Biochemist: The target is a MarR family DNA-binding transcriptional regulator from Bacillales, and the starting design is a 67-residue minibinder.

Target: MYYKQLAKHFFDYMVTTNIGPMEPPDPKDYSRGEVGILIHLAFRKDGVTSGLLSEALHVSTGRIASALKTLEKKQLIERREDLSDKRRVNVFITDKGRSTILKKHEEAIERMEKSLEKLGEEDAKKFVELSMRFFS

Starting design: MSRRARFFAAMFRLFFLDDEEFDDDLEREIEEAIEEFRKSGTEVGEFLAKTLLGFLRERRRERRRRR

The two are predicted to dock like this:
């Protein structure tokens, strides 16, 4: 229970922080931008433009466009033309997309819980506190 | 990309991605990011990097046992 609270504390911080989803200067990681988009839509703000996602996640517009295409094929997001300004297209997470990312979030907490348990209470607390403080 | 961004990217990939999404190329990329972060030279940075490498090694061992 204590280690799960530590892991949850850290990952709640991580998903709400505007660091981007692992903004990669490395082109080899194009497929990983998909999770970052889902995190933004589910935990920060739904119904945003691809331009906003590019800025918020620090990922090129080309990478965002590619990731959005894949997410749309998987039915994890939808694109809708803005009713008040049809030149603007907003990206929304679907119910399937939200369920997918919430499950990943819970699984991430559980993986970290197990890793922290192997460190022991003092080192686990130190790791979480220093990570959050040092990189704030 | 800042050291903070590299650290969170490594943590994100290490814990957020499923075993099916995790491969040898990704493991190498995570390890390289952690080692680059370690070059900061601070005692705090060394502790964090060493701990993350421990987590990465454990996940790699678990993946190899399944093969």
């Amino acid at each position: 229970m204590y280690y799960k609270q530590l892991a949850k504390h850290f990952f709640d911080y991580m998903v709400t922080t505007n660091i981007g989803p692992m903004e990669p200067p490395d082109p080899k990681d194009y497929s990983r931008g998909e999770v970052g988009i889902l995190i933004h839509l589910a935990f920060r703000k739904d119904g945003v433009t691809s331009g906003l996602l590019s800025e918020a996640l620090h990922v090129s517009t080309g990478r965002i466009a590619s990731a959005l295409k894949t997410l749309e094929k998987k039915q994890l997001i939808e694109r809708r033309e803005d009713l008040s300004d049809k030149r603007r297209v907003n990206v929304f997470i679907t119910d399937k997309g939200r369920s997918t990312i919430l499950k990943k979030h819970e699984e991430a907490i559980e993986r970290m819980e197990k890793s922290l348990e192997k460190l022991g209470e003092e080192d686990a607390k130190k790791f979480v506190e220093l990570s959050m403080r040092f990189f704030s | 990309m800042s050291r903070r961004a590299r650290f969170f990217a490594a943590m994100f990939r290490l814990f957020f991605l499923d075993d099916e999404e995790f491969d040898d190329d990704l493991e190498r990329e995570i390890e390289e990011a952690i080692e680059e972060f370690r070059k900061s030279g601070t005692e705090v940075g060394e502790f964090l990097a060493k701990t993350l490498l421990g987590f990465l090694r454990e996940r790699r061992r678990e993946r190899r046992r399944r093969r």

How does the binder sit?

Structural biologist: Its first helix lays Phe8, Met11, Phe12, Phe15 and Phe16 against a largely hydrophobic surface that includes target Phe10, Phe11, Met14 and Ile39. Its third helix runs along the target from Ser115 to Phe134. All structures and binding effects here are computed, not measured. Mutations are always in the binder, and the residues they touch are the target's.

Biochemist: What does Leu52→Asn + Phe55→Arg do?

Structural biologist: Leu52 grazes target Phe127, while Phe55 rests against Ser115, Leu119 and Phe127. The mutant is predicted to destabilize the complex and is dropped. Asn52 reaches Phe127, but Arg55 loses the ring's contacts and sits near target Arg111, probably trading hydrophobic packing for repulsion.

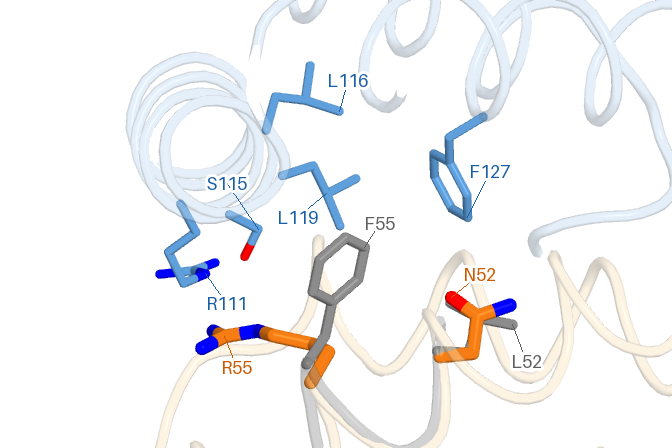
Phe55→Arg and Leu52→Asn near target Arg111, Leu119 and Phe127, with old side chains gray, new ones orange and target residues blue. Throughout, dashed lines are the polar contacts of just the one model drawn; the description keeps to bonds found in a majority of the models.

Biochemist: And Val44→Leu + Glu62→Asp?

Structural biologist: Val44 touches target Leu130 and Phe134, and Glu62 pairs with Lys118. Predicted binding hardly changes, so neither mutation is kept. Leu44 has the same partners, while Asp62 loses the salt bridge, which may therefore matter little.

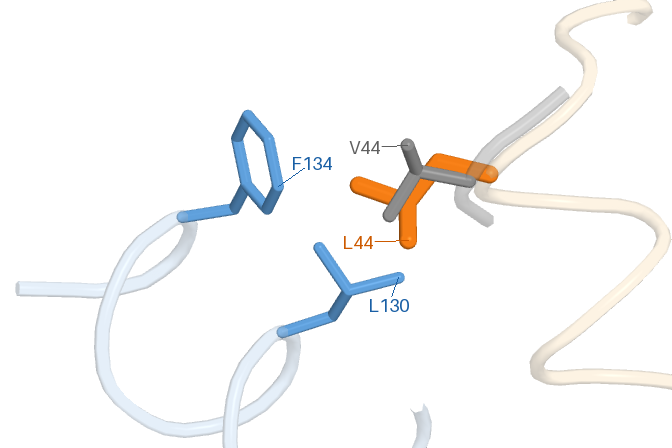
Val44→Leu beside target Leu130 and Phe134.

Biochemist: What about Glu21→Leu + Glu29→Ser?

Structural biologist: Glu21 forms a salt bridge with target Lys104, and Glu29 lies near the like-charged Asp26 and Asp29. The calculation is indifferent, and the starting design stays. Leu21 only brushes the target and Ser29 has no steady partner. Losing an attraction may offset relieving a repulsion.

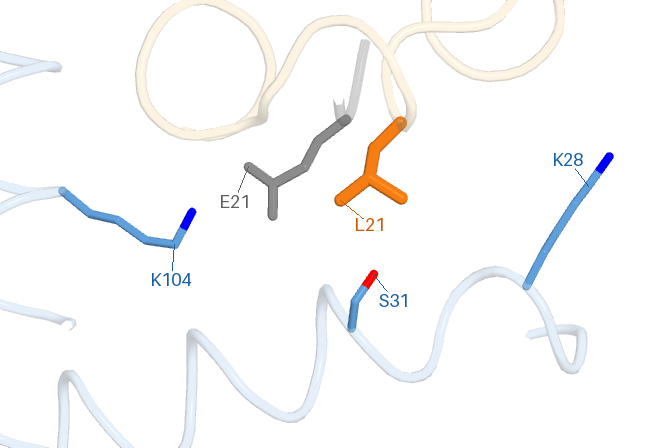
Glu21→Leu near target Lys28, Ser31 and Lys104.

Biochemist: How does Phe16→Tyr + Glu58→Asp fare?

Structural biologist: Phe16 sits among target Phe11, Val35, Ile39, Lys104, His105 and Ala108, and Glu58 pairs with Lys118. The modelled interaction gets stronger, making this the best design so far. Tyr16 stays in the pocket and adds hydrogen bonds to His105 and, through backbone, Lys104. Asp58 retains the salt bridge and hydrogen-bonds to Ser115. Either could help by adding polar bonds while preserving most of the packing.

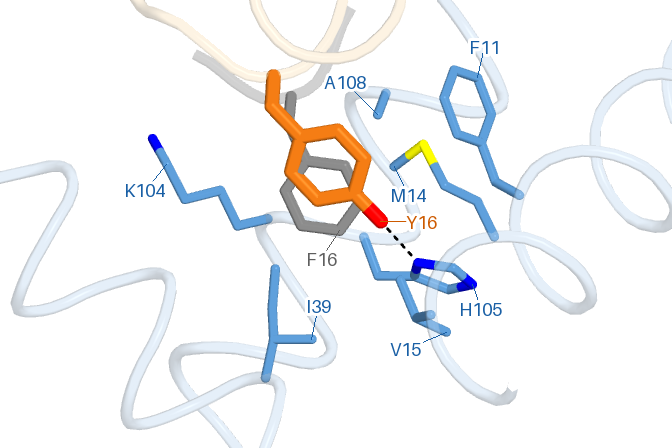
Phe16→Tyr among target Phe11, Lys104, His105 and Ala108.

Biochemist: On that design, what does Arg4→Asn + Glu62→Arg do?

Structural biologist: Arg4 touches target Ile19 and hydrogen-bonds to Tyr13 and the Phe135 backbone, while Glu62 now pairs with Arg111. Computed binding is about level, and the mutant is set aside. Asn4 merely skims Phe134, and Arg62 faces a like charge. A new salt bridge from binder Asp18 to target Arg111 may compensate.

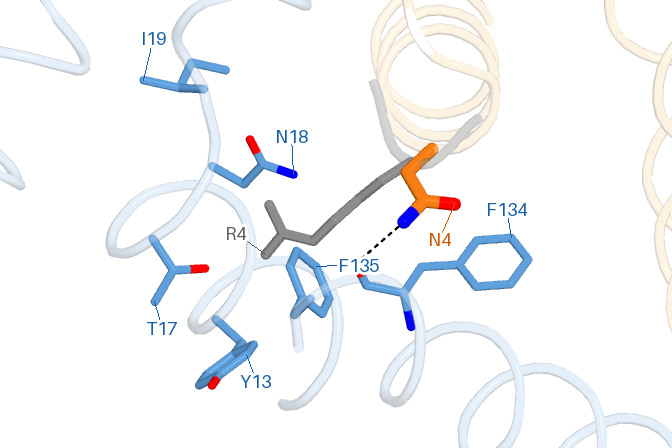
Arg4→Asn near target Tyr13, Ile19, Phe134 and Phe135.

Biochemist: And Ala9→Gly + Leu48→Met?

Structural biologist: Ala9 scarcely reaches target Glu23, and Leu48 lies against Phe127 and Phe135. The prediction barely moves, so neither is retained. Gly9 has no stable contact, while Met48 meets Phe127 and Leu130, apparently an adequate hydrophobic substitute.

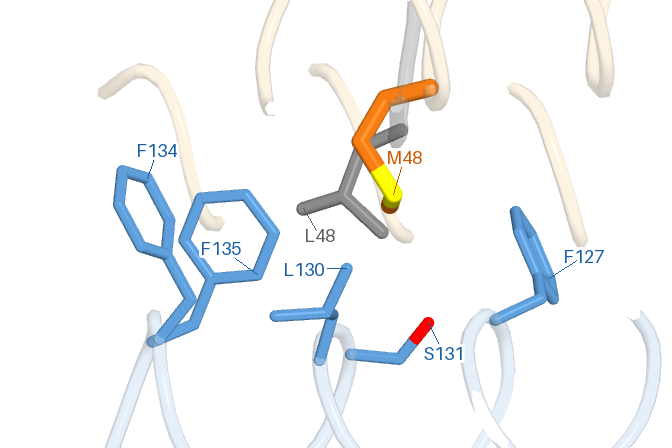
Leu48→Met near target Phe127, Leu130 and Phe135.

Biochemist: What happens with Phe7→Leu + Phe8→Ala + Thr42→Asp?

Structural biologist: Phe7 contacts target Phe10, Phe127, Ser131 and Phe135; Phe8 contacts Phe10, Tyr13 and Met14; Thr42 has no steady partner. The mutant is favored by the calculation, and all three mutations carry forward. Leu7 touches Phe135, Ala8 touches Ile19 and Phe135, and Asp42 grazes Phe134. Binder Met11 also gains target Phe135. Smaller side chains may let the helix settle differently, but no single mutation can be credited.

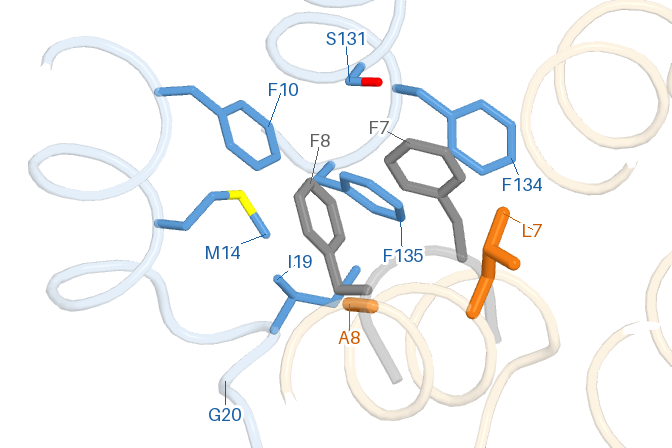
Phe8→Ala and Phe7→Leu near target Phe10, Met14, Ile19 and Phe135.

Biochemist: What about Tyr16→Met + Gly45→Thr?

Structural biologist: Tyr16 fills its pocket and bonds to target His105, while Gly45 lightly touches Phe134. The pair is predicted to diminish binding and is discarded. Met16 has the same neighbors without the hydrogen bond, and Thr45 makes no lasting contact. Losing the ring and hydroxyl is a plausible cause, though Thr45 may contribute.

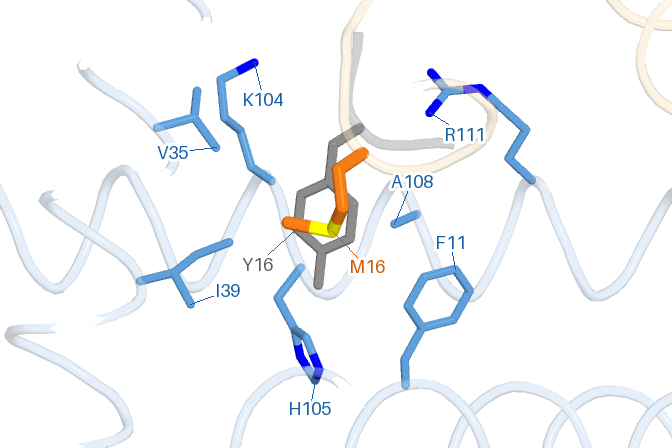
Tyr16→Met among target Phe11, Ile39, His105 and Ala108.

Biochemist: And Arg13→Gln + Phe55→Leu?

Structural biologist: Arg13 lies against target Arg32 despite their like charges, and Phe55 covers Ser115, Leu119 and Phe127. The modelled interaction gets weaker, so both original residues stay. Gln13 hardly reaches Arg32, Leu55 misses Phe127, and binder Phe12 loses packing too. Those losses probably outweigh any relief of repulsion.

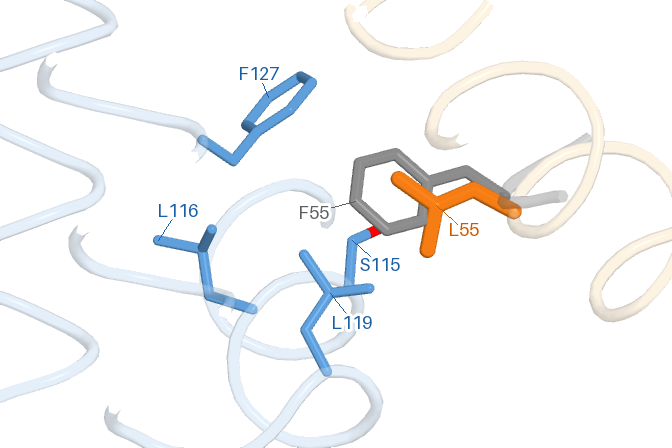
Phe55→Leu near target Ser115, Leu119 and Phe127.

Biochemist: How does Arg6→Lys + Leu48→Met + Phe55→Thr fare?

Structural biologist: Arg6 has no steady partner, Leu48 sits among target Phe127, Leu130, Ser131 and Phe134, and Phe55 lies as before. This mutant is strongly disfavored by the calculation and dropped. Lys6 remains free and Met48 stays engaged. Thr55 hydrogen-bonds to Ser115 but loses Leu119 and Phe127. Since Met48 appears tolerated in an earlier mutant, the missing ring at 55 is the likeliest cause.

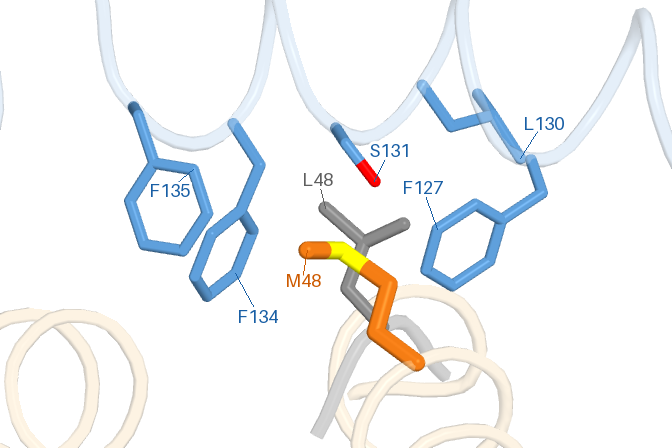
Leu48→Met among target Phe127, Ser131, Phe134 and Phe135.

Biochemist: What does Ala5→Met + Phe47→Met + Thr51→Ser do?

Structural biologist: Ala5 brushes target Ile19, Phe47 meets Lys126 and Leu130, and Thr51 meets Leu119 and Phe127. Predicted binding is essentially unchanged, and nothing is adopted. Met5 reaches His58, while Met47 keeps only Leu130 and Ser51 only Phe127. Gains and losses may cancel.

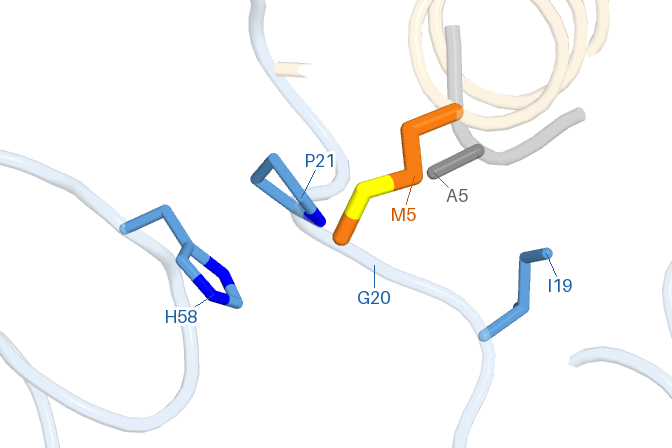
Ala5→Met near target Ile19, Pro21 and His58.

Biochemist: And Met1→Val + Arg4→Glu?

Structural biologist: Met1 touches target Met22 and Glu23, and Arg4 rests on Phe134, bonding to its backbone. The calculation shows no real preference, so the best design so far stands. Val1 keeps Met22, and Glu4 keeps Phe134 without the bond. Tolerating a charge reversal suggests that position 4 contributes little.

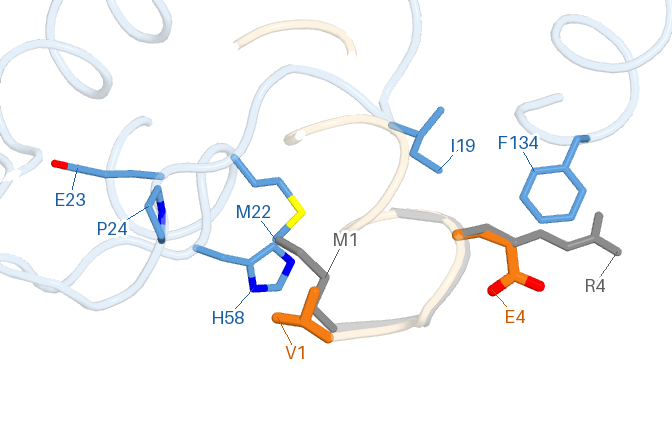
Arg4→Glu and Met1→Val near target Met22, Glu23 and Phe134.

Biochemist: What about Leu7→Trp + Ala8→Asp + Phe12→Trp?

Structural biologist: Leu7 touches target Phe135, Ala8 touches Ile19 and Phe135, and Phe12 nestles among Phe11, Met14, Val15, Gly20, Pro21 and Ile39. The mutant is predicted to destabilize the complex greatly and is rejected. Trp7 adds Phe127 and Ser131, Asp8 keeps only Ile19, and Trp12 loses Phe11. These modest shifts don't explain so large an effect. A charge against hydrophobic surface, or crowding by the tryptophans, might.

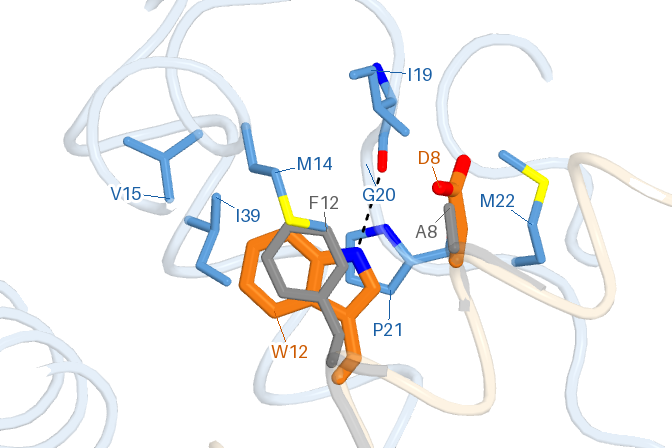
Phe12→Trp and Ala8→Asp near target Met14, Val15, Ile19 and Ile39.

Biochemist: What happens with Phe15→Arg + Val44→Leu?

Structural biologist: Phe15 lies among target Phe11, Ala108, Arg111, Met112 and Ser115, and Val44 touches Phe134. The calculation disfavors the pair, and neither is kept. Arg15 retains only Phe11 and the backbone hydrogen bond to Arg111, while Leu44 adds Leu130. With Leu44 seemingly harmless earlier, the likely problem is a charged chain replacing a well-packed ring.

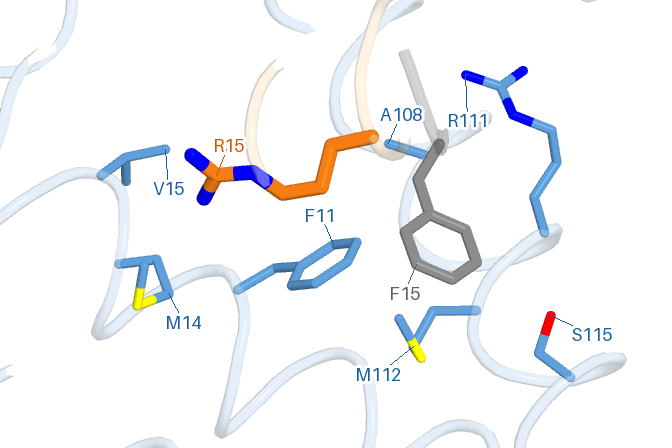
Phe15→Arg among target Phe11, Ala108, Arg111 and Met112.

Biochemist: And Leu17→Phe + Asp25→Leu?

Structural biologist: Leu17, in a loop, makes a backbone hydrogen bond to target Arg111, and Asp25, in the second helix, has no steady partner. The pair is predicted to boost binding and joins the best design so far. Phe17 settles against Ser31 and Val35, and Leu25 against Asp26. Added packing may help, as may removing a negative charge near an acidic target loop.

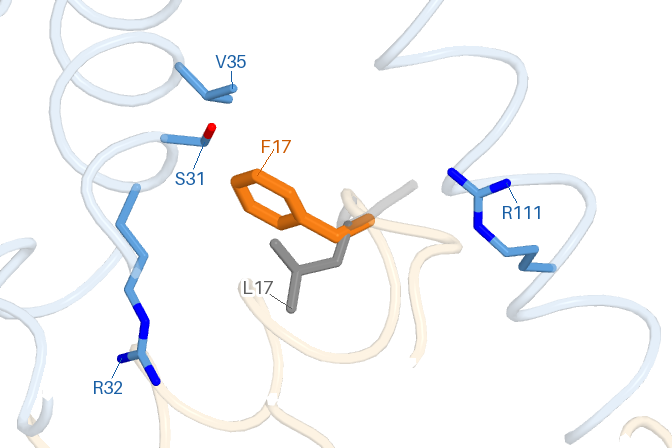
Leu17→Phe with target Ser31, Arg32, Val35 and Arg111.

Biochemist: How does Arg4→Val + Tyr16→Val + Leu48→Ala fare?

Structural biologist: Arg4 holds target Phe134, Tyr16 occupies the His105 pocket, and Leu48 spans Phe127, Leu130, Ser131 and Phe134. The modelled interaction gets much weaker, and the mutant is discarded. Val4 still touches Phe134, Val16 makes only a backbone hydrogen bond to Arg111, and Ala48 keeps just Phe134. Position 4 tolerates other changes, so underfilling at 16 and 48 is the probable cause.

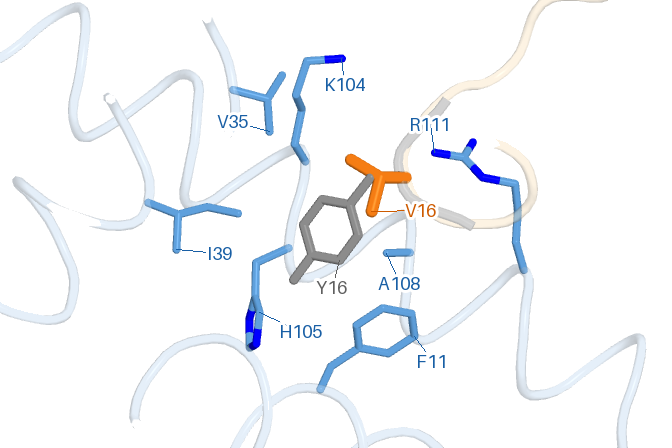
Tyr16→Val near target Phe11, Ile39, His105 and Arg111.

Biochemist: What does Arg4→Asn + Asp58→Glu do?

Structural biologist: Arg4 bonds to the backbone of target Phe134, and Asp58 leans on Lys118. Computed binding stays about the same, so neither is adopted. Asn4 touches Phe134 without that bond, and Glu58 forms a salt bridge with Lys118. That hints that Tyr16 matters more than Asp58 in their earlier joint gain.

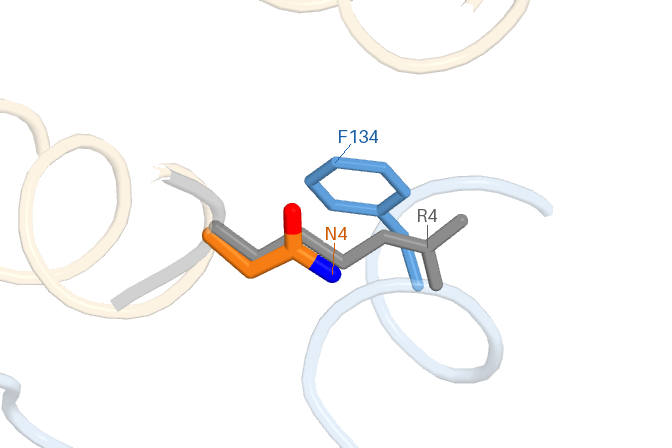
Arg4→Asn beside target Phe134.

Biochemist: Which design is best overall?

Structural biologist: The one carrying Phe7→Leu + Phe8→Ala + Phe16→Tyr + Leu17→Phe + Asp25→Leu + Thr42→Asp + Glu58→Asp, which the calculation strongly favors over the start.

Its sequence: MSRRARLAAAMFRLFYFDDEEFDDLLEREIEEAIEEFRKSGDEVGEFLAKTLLGFLRDRRRERRRRR

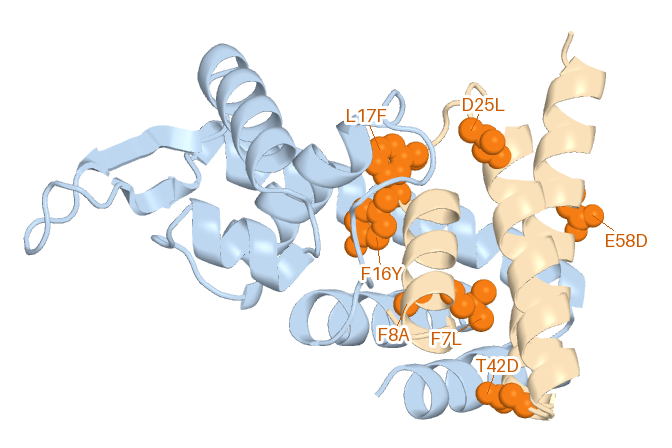
The whole final complex, with the target pale blue, the binder pale orange and side chains that differ from the start as orange spheres.

Biochemist: So what does this target want from a binder?

Structural biologist: The predictions favor well-fitted hydrophobic side chains on the binder's first and third helices. They point to Phe15 against target Phe11 and Met112, Tyr16 bonding to target His105, Phe55 reaching target Leu119 and Phe127, and leucine or a similarly sized chain at 48. Binder Met11 and Phe12 complete that surface. They also favor the smaller Leu7 and Ala8 in combination with Asp42, and Phe17 together with Leu25. Binder position 4 and the salt bridges from 21 and 62 seem more forgiving.

They disfavor mutants that put charge at binder positions 8, 15 or 55, lose the ring at 16 or 55, cut 48 down to alanine, or place tryptophans at 7 and 12. Because the mutations come in groups, each of these assignments remains an inference.